# Fitting an antibody to the strands and tail of an S4 domain protein

A surface that mixes oily and charged side chains poses a chemical problem. Covering the oily groups is favorable, but covering a charge strips away its water, a cost that a polar partner has to repay. The target here, an RNA-binding S4 domain-containing protein from Alphaproteobacteria, presented such a mixture across its strands, loops and C-terminal tail.

Target sequence: MDRQRLDKWLWHARVVKTRTDAAALVAKGRVRINGARQTSPGHAVKAGEVLTITLDSRVRILKITGFAERRGDSAAARAIYVDLQPAPE

Starting antibody Fv: VH: QVQLVQSGAEVKKPGSSVKVSCKASGGTFFDRYVHWVRQAPGQGLEWMGGINPKYGTTDYNQRFKGRVTITADESTSTAYMELSSLRSEDTAVYYCAREPKGPGNLTILYYWGQGTLVTVSS VL: DIVMTQTPLSLSVTPGQPASISCRSSQSLKDSLGIDYLHWYLQKPGQSPQLLIYFAVIQKSGVPDRFSGSGSGTDFTLKISRVEAEDVGVYYCMQALEFPYTFGQGTKLEIK

Structure prediction before any mutation:
């Protein structure tokens, strides 16, 4: 597996609780891929792309490193990305 | 908030040395690099070197090897850059900059000091 | 040393118009994980440099949305979708893949 729908990936990464929430997040323009806004939930993402995800209370900056066949636990989610966000000080 | 405050401007004679300080407030020097970058009048930016205060590891631009010494005092959250055998060409604004905390290898000049003008004249 | 080449070196833009700055490196800036170690800074007149974009594409918090970075490997671009008066200054790209870190020559942006 070398690519996956953006909404499905966000759901597998546990960025959001449901796939419907993932699709809504994307459609509202809350996700950038390599700095460019993407509004199509079905857009295919690939390893190496950097997502900037604006949530209500925080921003996530995740580099895609893999794809899951299904939504797993928190450890499975952390296995498909690298977190690039500077910590607050 | 993290702030980097540098020592004041200096006027030096050729052949002397200068030591510029950079004090971090609102945070500490953990295992994050503090870097030194200079800018001659009307010129671009030039990286001089850096230090990881936790391990004492230093890295220097070969261009300055033998003339630059970078140190840090973790207890006071202060880094120092000493440039010896000063020449007129060393007239510049000297900046410190610190990498941010966070996961992974964040080699980013994220926080910048206000700069220290060093003037070398006879 | 990795050589960083910016074009243009000077840019005069009418307010509200877009601007684009190119940065090219003499070798790839990707690490083994595919992360591009290319950062963009702005130095406004009389100020210290400030970070705008890091890892080629990530906008620093608080930087206006009109700033965006793109590119990979050896070719990178900073774009300003609508230039404002406060954007005046010198823009620098920098590679942080390996020591010594090296900067582009700078691109001076002025308002027409």
């Amino acid at each position: 597996m070398d690519r996956q729908r953006l909404d499905k990936w966000l759901w597998h990464a546990r960025v959001v609780k449901t796939r419907t929430d993932a699709a809504a997040l994307v459609a509202k323009g809350r996700v950038r891929i390599n700095g460019a806004r993407q509004t199509s939930p079905g857009h295919a993402v690939k390893a190496g792309e950097v997502l900037t995800i604006t949530l209500d209370s925080r921003v996530r900056i995740l580099k895609i490193t893999g794809f899951a066949e299904r939504r797993g636990d928190s450890a499975a989610a952390r296995a498909i990305y690298v977190d690039l966000q500077p910590a607050p000080e | 908030q993290v702030q980097l405050v540098q020592s004041g401007a200096e006027v030096k004679k050729p052949g002397s040395s200068v030591k510029v300080s950079c004090k971090a407030s609102g945070g500490t020097f953990f295992d994050r690099y503090v870097h030194w970058v200079r800018q001659a009048p009307g010129q671009g930016l030039e990286w001089m070197g850096g230090i990881n205060p936790k391990y004492g590891t230093t890295d220097y631009n070969q261009r300055f090897k033998g003339r630059v010494t970078i140190t840090a005092d973790e207890s006071t959250s202060t880094a120092y850059m000493e440039l010896s055998s000063l020449r007129s060409e060393d007239t510049a604004v000297y900046y410190c900059a610190r990498e941010p905390k966070g996961p992974g290898n964040l080699t980013i000049l994220y926080y910048w000091g206000q700069g220290t003008l060093v003037t070398v004249s006879s | 040393d990795i050589v960083m080449t910016q074009t243009p070196l000077s840019l005069s833009v009418t307010p509200g118009q877009p601007a684009s700055i190119s940065c090219r490196s003499s070798q790839s800036l990707k690490d083994s994980l595919g992360i591009d170690y290319l950062h963009w800074y702005l130095q406004k007149p009389g100020q210290s440099p400030q970070l705008l974009i890091y890892f080629a594409v990530i906008q620093k918090s608080g930087v206006p949305d009109r700033f965006s970075g793109s590119g990979s490997g050896t070719d990178f671009t900073l774009k300003i979708s609508r230039v404002e008066a406060e954007d005046v200054g010198v823009y620098y790209c920098m590679q942080a893949l390996e020591f010594p870190y090296t900067f582009g020559q700078g691109t001076k942006l002025e308002i027409k």

A script chose the mutations, and each trial was built on the best design so far. All structures and effects on binding came from computation, not experiment. Binder residues are labelled VH or VL and numbered sequentially along each chain, without an antibody numbering scheme.

In the starting model, VH lay mainly along the target's tail, including Pro86, Ala87 and Glu89. VL met the target's Val50, Ile61, Leu84 and Pro86, along with its polar Arg32, Asn34 and Lys63.

## Trial 1: VH Gly102Glu

With VH Gly102Glu present, the binder's hold on the target was predicted to loosen. The glycine, in CDR-H3, had only grazed the target's Gln85 and Ala87, and the mutant could not be placed reliably. A charged side chain may have been hard to accommodate so near the tail, or the loop may have needed glycine's flexibility. Glycine stayed.

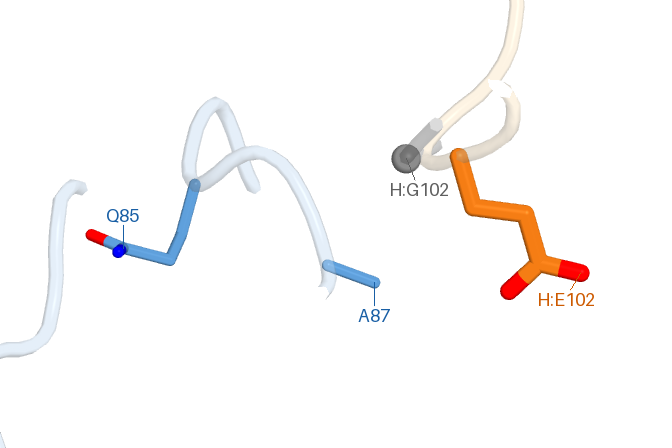
VH Gly102Glu near target Gln85 and Ala87, with the old side chain in gray, the new one in orange and target residues in blue. The close-ups each come from a single predicted structure, whose polar contacts are dashed; a bond that most other predictions lack is treated as absent in the text.

## Trial 2: VL Ile58Phe

Next to the best design so far, the VL Ile58Phe variant was predicted to bind worse. The isoleucine, in CDR-L2, had nestled against the target's Val50, Ile61 and Leu84, whereas phenylalanine yielded no dependable model of the complex. Both side chains are hydrophobic, so the ring's size or shape was probably the trouble. The mutation was dropped.

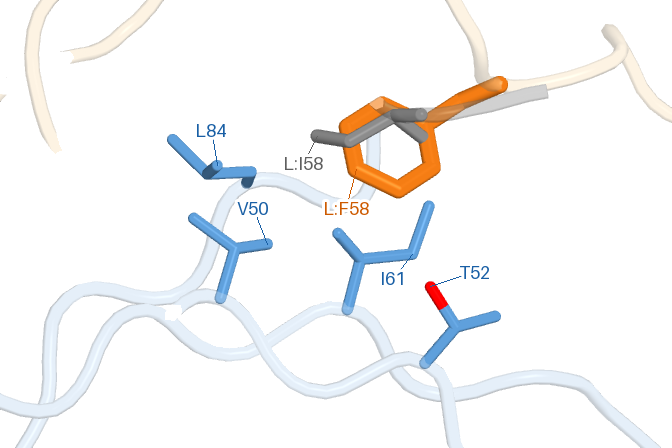
VL Ile58Phe with target Val50, Thr52, Ile61 and Leu84.

## Trial 3: VL Ile35Val

Given VL Ile35Val, the binder was expected to bind better, and the mutation was kept. This CDR-L1 position rested against the target's Lys63 both before and after. Valine retains isoleucine's branching with one carbon fewer, which may have eased the fit against the long lysine side chain.

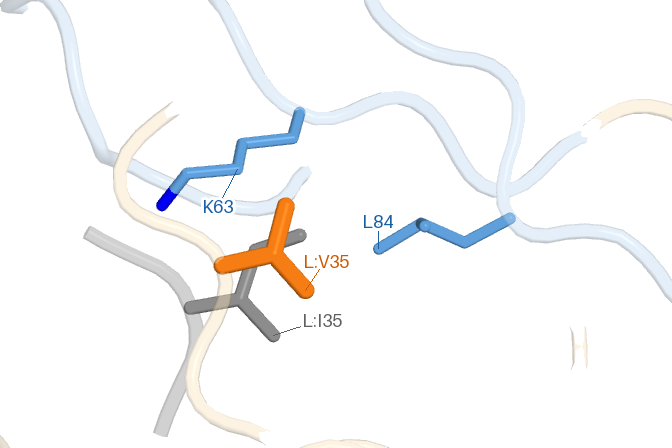
VL Ile35Val with target Lys63 and Leu84.

## Trial 4: VH Gly104Ser

When the binder took on VH Gly104Ser, its modelled engagement with the target was enhanced, so serine was carried forward. Neither residue at this CDR-H3 position made lasting contact with the target, leaving the gain unexplained by contacts. Serine allows fewer backbone shapes than glycine and might have steadied the loop.

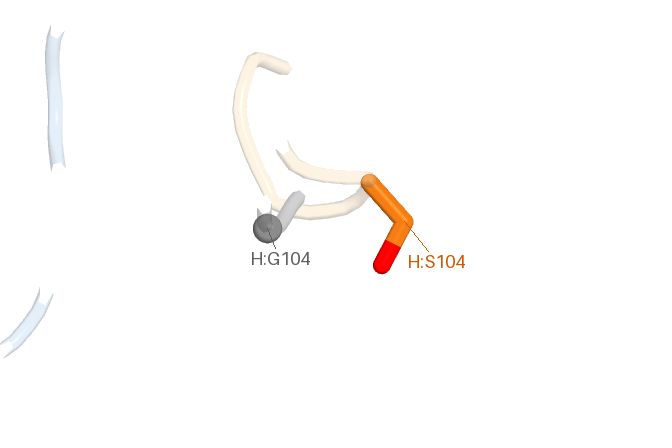
VH Gly104Ser, with no target residue close enough to draw.

## Trial 5: VH Arg98Tyr and VL Leu33Tyr

Together, VH Arg98Tyr and VL Leu33Tyr were expected to weaken the complex, and neither was kept. The arginine, at the base of CDR-H3, had formed a salt bridge with the target's Glu89. Its neutral replacement lost touch with the target, although VH Arg32 picked up a bridge to that glutamate. In CDR-L1, leucine and tyrosine alike lay against the target's Val82. The new bridge may have been a poor substitute, but the two mutations were not tested separately.

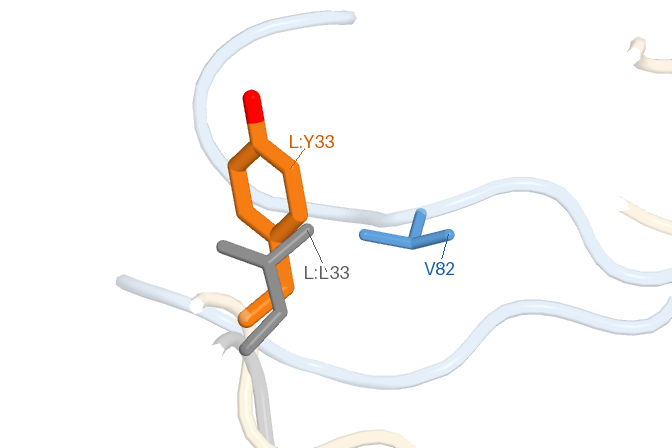
VL Leu33Tyr with target Val82.

## Trial 6: VL Tyr54Val and VL Ile58Asn

With VL Tyr54Val and VL Ile58Asn in place, the predicted hold loosened greatly, and the pair was discarded. The framework tyrosine had leaned on the target's Pro86, while the isoleucine had covered its Val50, Ile61 and Leu84. No trustworthy arrangement emerged for the mutant. Shrinking one side chain and making the other polar probably removed much of the cover over this oily patch.

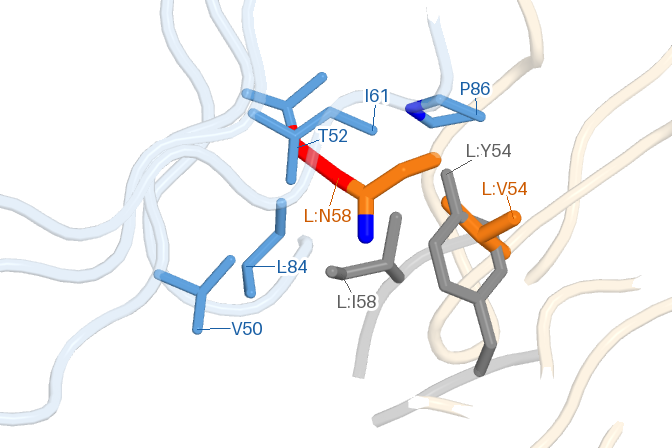
VL Tyr54Val and VL Ile58Asn with target Val50, Thr52, Ile61, Leu84 and Pro86.

## Trial 7: VH Pro100Glu

Compared with the best design so far, the VH Pro100Glu variant was computed to bind far worse. This CDR-H3 proline had sat against the target's Pro86, and the mutant's position on the target was uncertain. Proline offers a nonpolar ring and a constrained backbone, and losing either to a flexible, charged residue could have mattered. Proline remained.

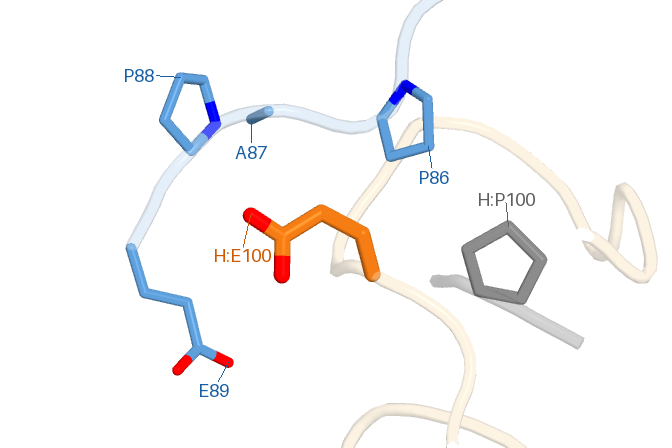
VH Pro100Glu with target Pro86, Ala87, Pro88 and Glu89.

## Trial 8: VH Gly102Met and VL Tyr54Phe

Given VH Gly102Met and VL Tyr54Phe, the binder was predicted to bind worse, so both were dropped. Phenylalanine preserved tyrosine's contact with the target's Pro86. Methionine reached the target's Leu84 and Pro86, but VH Leu106 lost its contacts with those same residues. The longer side chain may simply have displaced a neighbor, though a cost from the missing tyrosine hydroxyl could not be excluded.

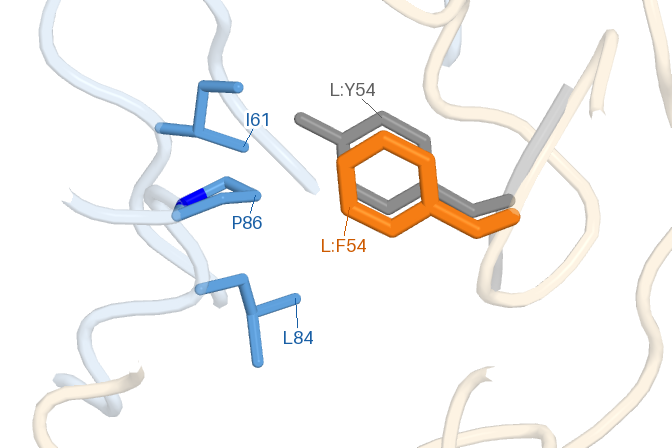
VL Tyr54Phe with target Ile61, Leu84 and Pro86.

## Trial 9: VH Gly27Arg and VL Tyr54Trp

The combination of VH Gly27Arg and VL Tyr54Trp was expected to weaken the complex and was set aside. The CDR-H1 glycine had brushed the target's Glu89, yet arginine formed no steady contact despite its complementary charge. Tryptophan extended the ring's reach from the target's Pro86 to its Ile61 and Leu84, and VH Ser104 gained a hydrogen bond to the backbone of target Asp83. These added contacts did not explain the decline.

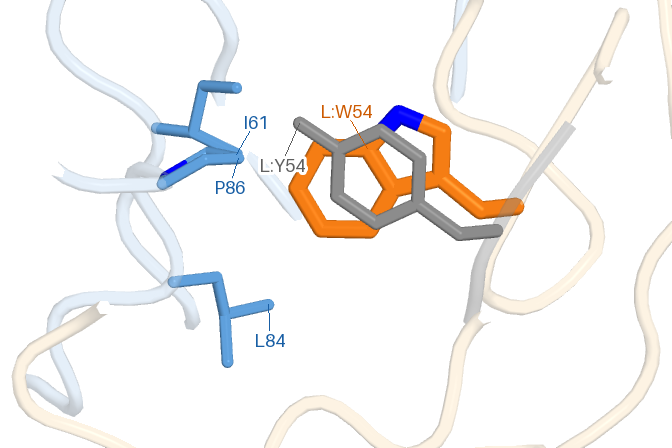
VL Tyr54Trp with target Ile61, Leu84 and Pro86.

## Trial 10: VL Leu33Lys and VL Lys60Gln

Once VL Leu33Lys and VL Lys60Gln were present, the modelled hold tightened, and both were kept. The new lysine lay against the target's Val82 as leucine had, plausibly using its hydrocarbon stem while its charge stayed in water. VL position 60, in CDR-L2, had no stable target contact in either form. VL Val35 also gained contact with the target's Leu84, but neither mutation could be credited alone.

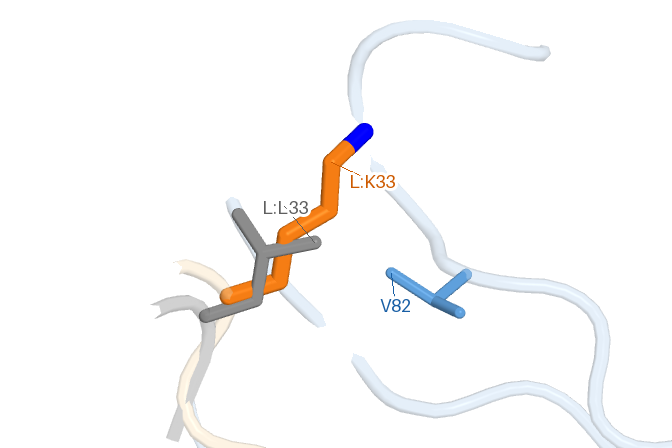
VL Leu33Lys with target Val82.

## Trial 11: VH Tyr110Phe and VL Val57Thr

Beside the best design so far, the variant with VH Tyr110Phe and VL Val57Thr was predicted to bind worse. The CDR-H3 ring still met the target's Pro86, but threonine in CDR-L2 only skimmed the target's Asn34 and Val50, where valine had fitted closely. Trading a methyl for a hydroxyl may have spoiled that fit, although removing the tyrosine hydroxyl could also have contributed. Neither mutation was retained.

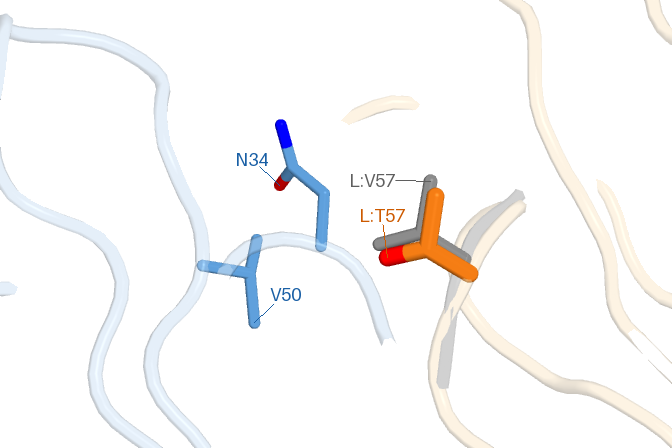
VL Val57Thr with target Asn34 and Val50.

## Trial 12: VH Asn52Leu and VH Thr107Lys

When the binder took on VH Asn52Leu and VH Thr107Lys, its predicted engagement was roughly preserved. These positions, in CDR-H2 and CDR-H3 respectively, had no persistent target contact before or after, which may explain their tolerance. A new backbone hydrogen bond from VH Thr28 to the target's Glu89 brought no clear advantage, and the pair was not adopted.

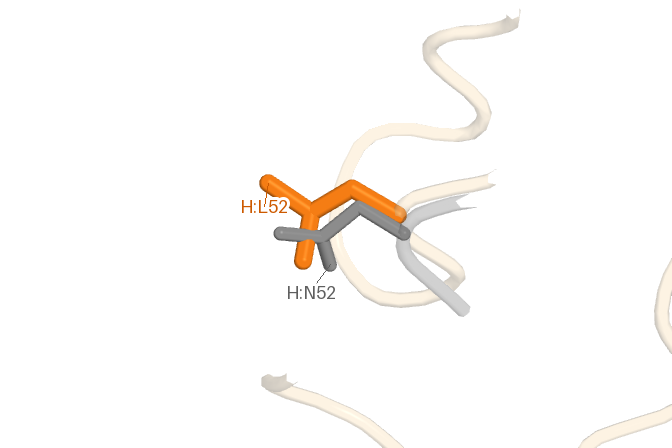
VH Asn52Leu, with no target residue near enough to show.

## Trial 13: VL Asp36Glu and VL Ala56Val

VL Asp36Glu and VL Ala56Val were together expected to strengthen the complex, and both were carried forward. Neither position, in CDR-L1 and CDR-L2 respectively, steadily touched the target in either form. Nearby, however, VL Val35 gained contact with the target's Val82. The somewhat larger side chains may have adjusted how the loops presented their contact residues.

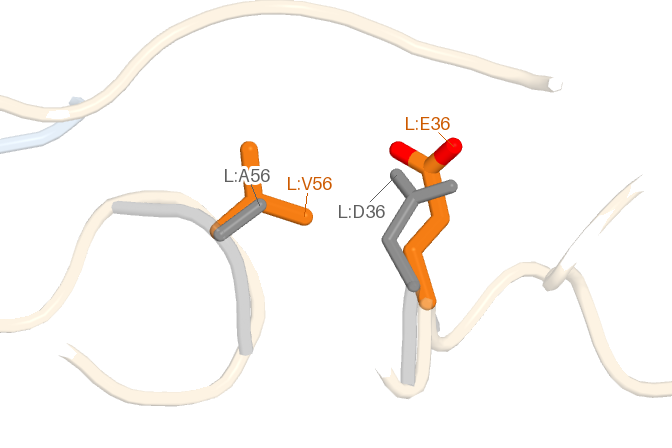
VL Asp36Glu and VL Ala56Val, with no target residue close enough to draw.

## Trial 14: VL Tyr54Asp

With VL Tyr54Asp present, the hold was predicted to loosen sharply, so tyrosine stayed. Its ring had pressed against the target's Pro86, while aspartate found no steady partner on the target. A short, charged side chain was probably unable to replace a broad ring against nonpolar proline. This lone mutation showed that the framework position mattered in its own right.

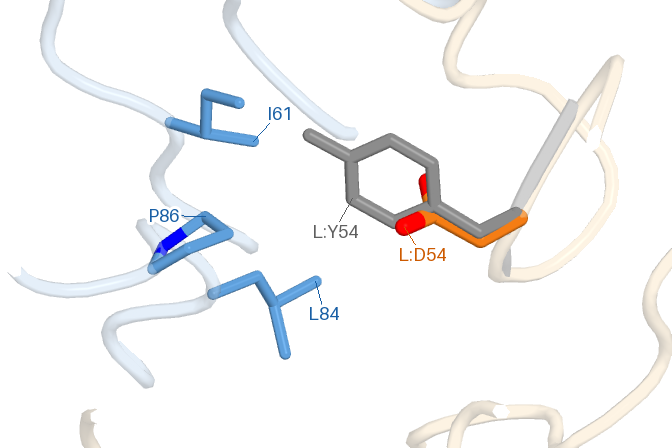
VL Tyr54Asp with target Ile61, Leu84 and Pro86.

## Trial 15: VH Tyr110Phe and VL Phe55Leu

Given VH Tyr110Phe and VL Phe55Leu, the binder was expected to bind far worse, and the pair was rejected. The VH ring still touched the target's Pro86, and leucine in CDR-L2 still touched its Leu84. Elsewhere, VH Leu106 lost contact with target Pro86, while VH Ser104 gained a hydrogen bond to the backbone of target Asp83. The smaller side chains may have shifted the fit along the tail, but their separate effects were unresolved.

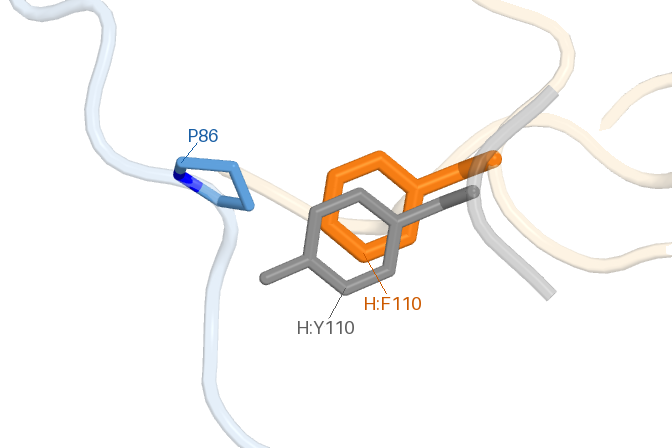
VH Tyr110Phe with target Pro86.

## Trial 16: VH Gly102Leu and VH Tyr110Met

When the binder took on VH Gly102Leu and VH Tyr110Met, its computed engagement was severely impaired. The new leucine reached the target's Pro86, but methionine scarcely met that proline where tyrosine had lain against it, and VH Leu106 lost contact with it. The leucine apparently could not make up for the disturbed packing around the proline. Both mutations were dropped.

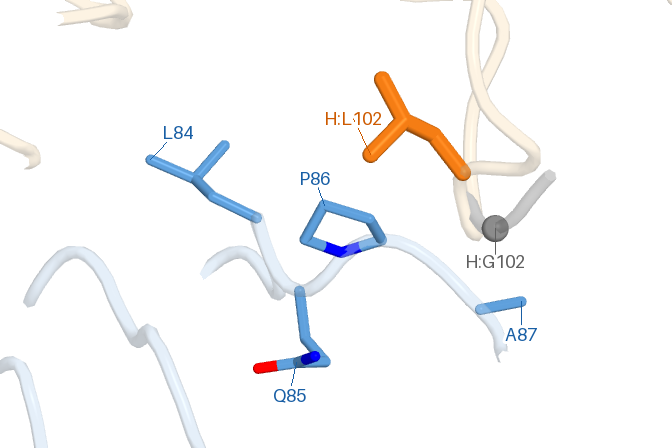
VH Gly102Leu with target Leu84, Gln85, Pro86 and Ala87.

## Trial 17: VL Phe55Val

VL Phe55Val was expected to weaken the complex greatly and was not kept. Phenylalanine had rested on the target's Leu84, which valine hardly reached, and a new hydrogen bond from VH Ser104 to the backbone of target Asp83 did not compensate. Consistent with the earlier leucine variant, this suggested that the position needed the ring's reach and breadth as well as its hydrophobicity.

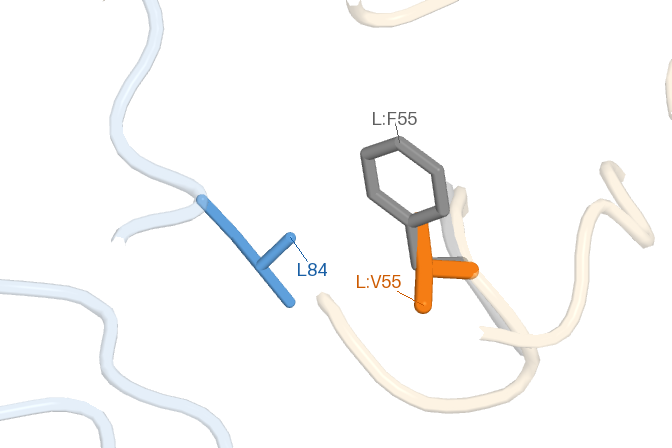
VL Phe55Val with target Leu84.

## The best design and what this target wanted

The best design overall came from trial 13. It carried VH Gly104Ser together with VL Leu33Lys, Ile35Val, Asp36Glu, Ala56Val and Lys60Gln. It was predicted to bind far better than the starting design, and its interface was modelled with confidence.

Final sequence: VH: QVQLVQSGAEVKKPGSSVKVSCKASGGTFFDRYVHWVRQAPGQGLEWMGGINPKYGTTDYNQRFKGRVTITADESTSTAYMELSSLRSEDTAVYYCAREPKGPSNLTILYYWGQGTLVTVSS VL: DIVMTQTPLSLSVTPGQPASISCRSSQSLKDSKGVEYLHWYLQKPGQSPQLLIYFVVIQQSGVPDRFSGSGSGTDFTLKISRVEAEDVGVYYCMQALEFPYTFGQGTKLEIK

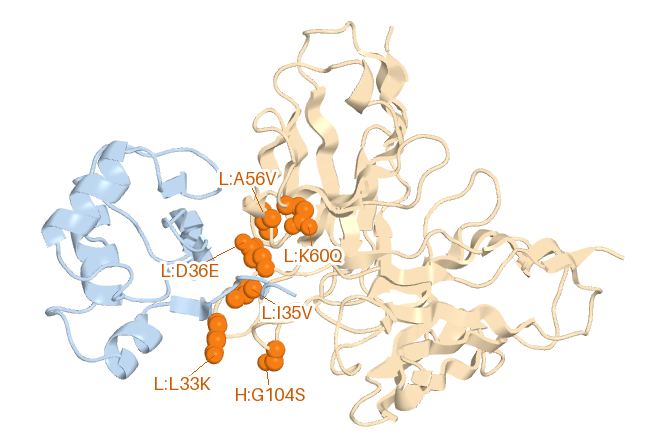
The whole final complex, with the target in pale blue, the binder in pale orange and side chains that differ from the start as orange spheres.

The predictions favored a closely fitted nonpolar center. The target's Pro86 was met by VH Pro100, VH Leu106 and the aromatic rings of VH Tyr110 and VL Tyr54. Its Leu84 called for the ring of VL Phe55, alongside VH Leu106. Branched aliphatic residues suited the adjoining surface, with VL Ile58 on the target's Val50, Ile61 and Leu84, and VL Val57 on its Asn34 and Val50.

Around that center, the favored design kept polar partners. VH Arg98 and VH Tyr111 offered the target's Glu89 a positive charge and a hydrogen bond, VH Lys101 paired backbone to backbone with its Ala87, and VL Asp65 formed a salt bridge with its Arg32. Of these, only VH Arg98 was varied, and never alone. In CDR-L1, a compact VL Val35 suited the target's Lys63 and Val82, flanked by VL Lys33 on that valine and a backbone hydrogen bond from VL Gly34 to that lysine.

The predictions argued against shrinking the central aromatic rings, putting acidic residues against the target's Pro86 or enlarging VL Ile58. Every variant that replaced VH Gly102 also fared worse. They favored leaving the center intact and making modest changes at its edge and in the supporting loops, even at positions with no direct hold on the target.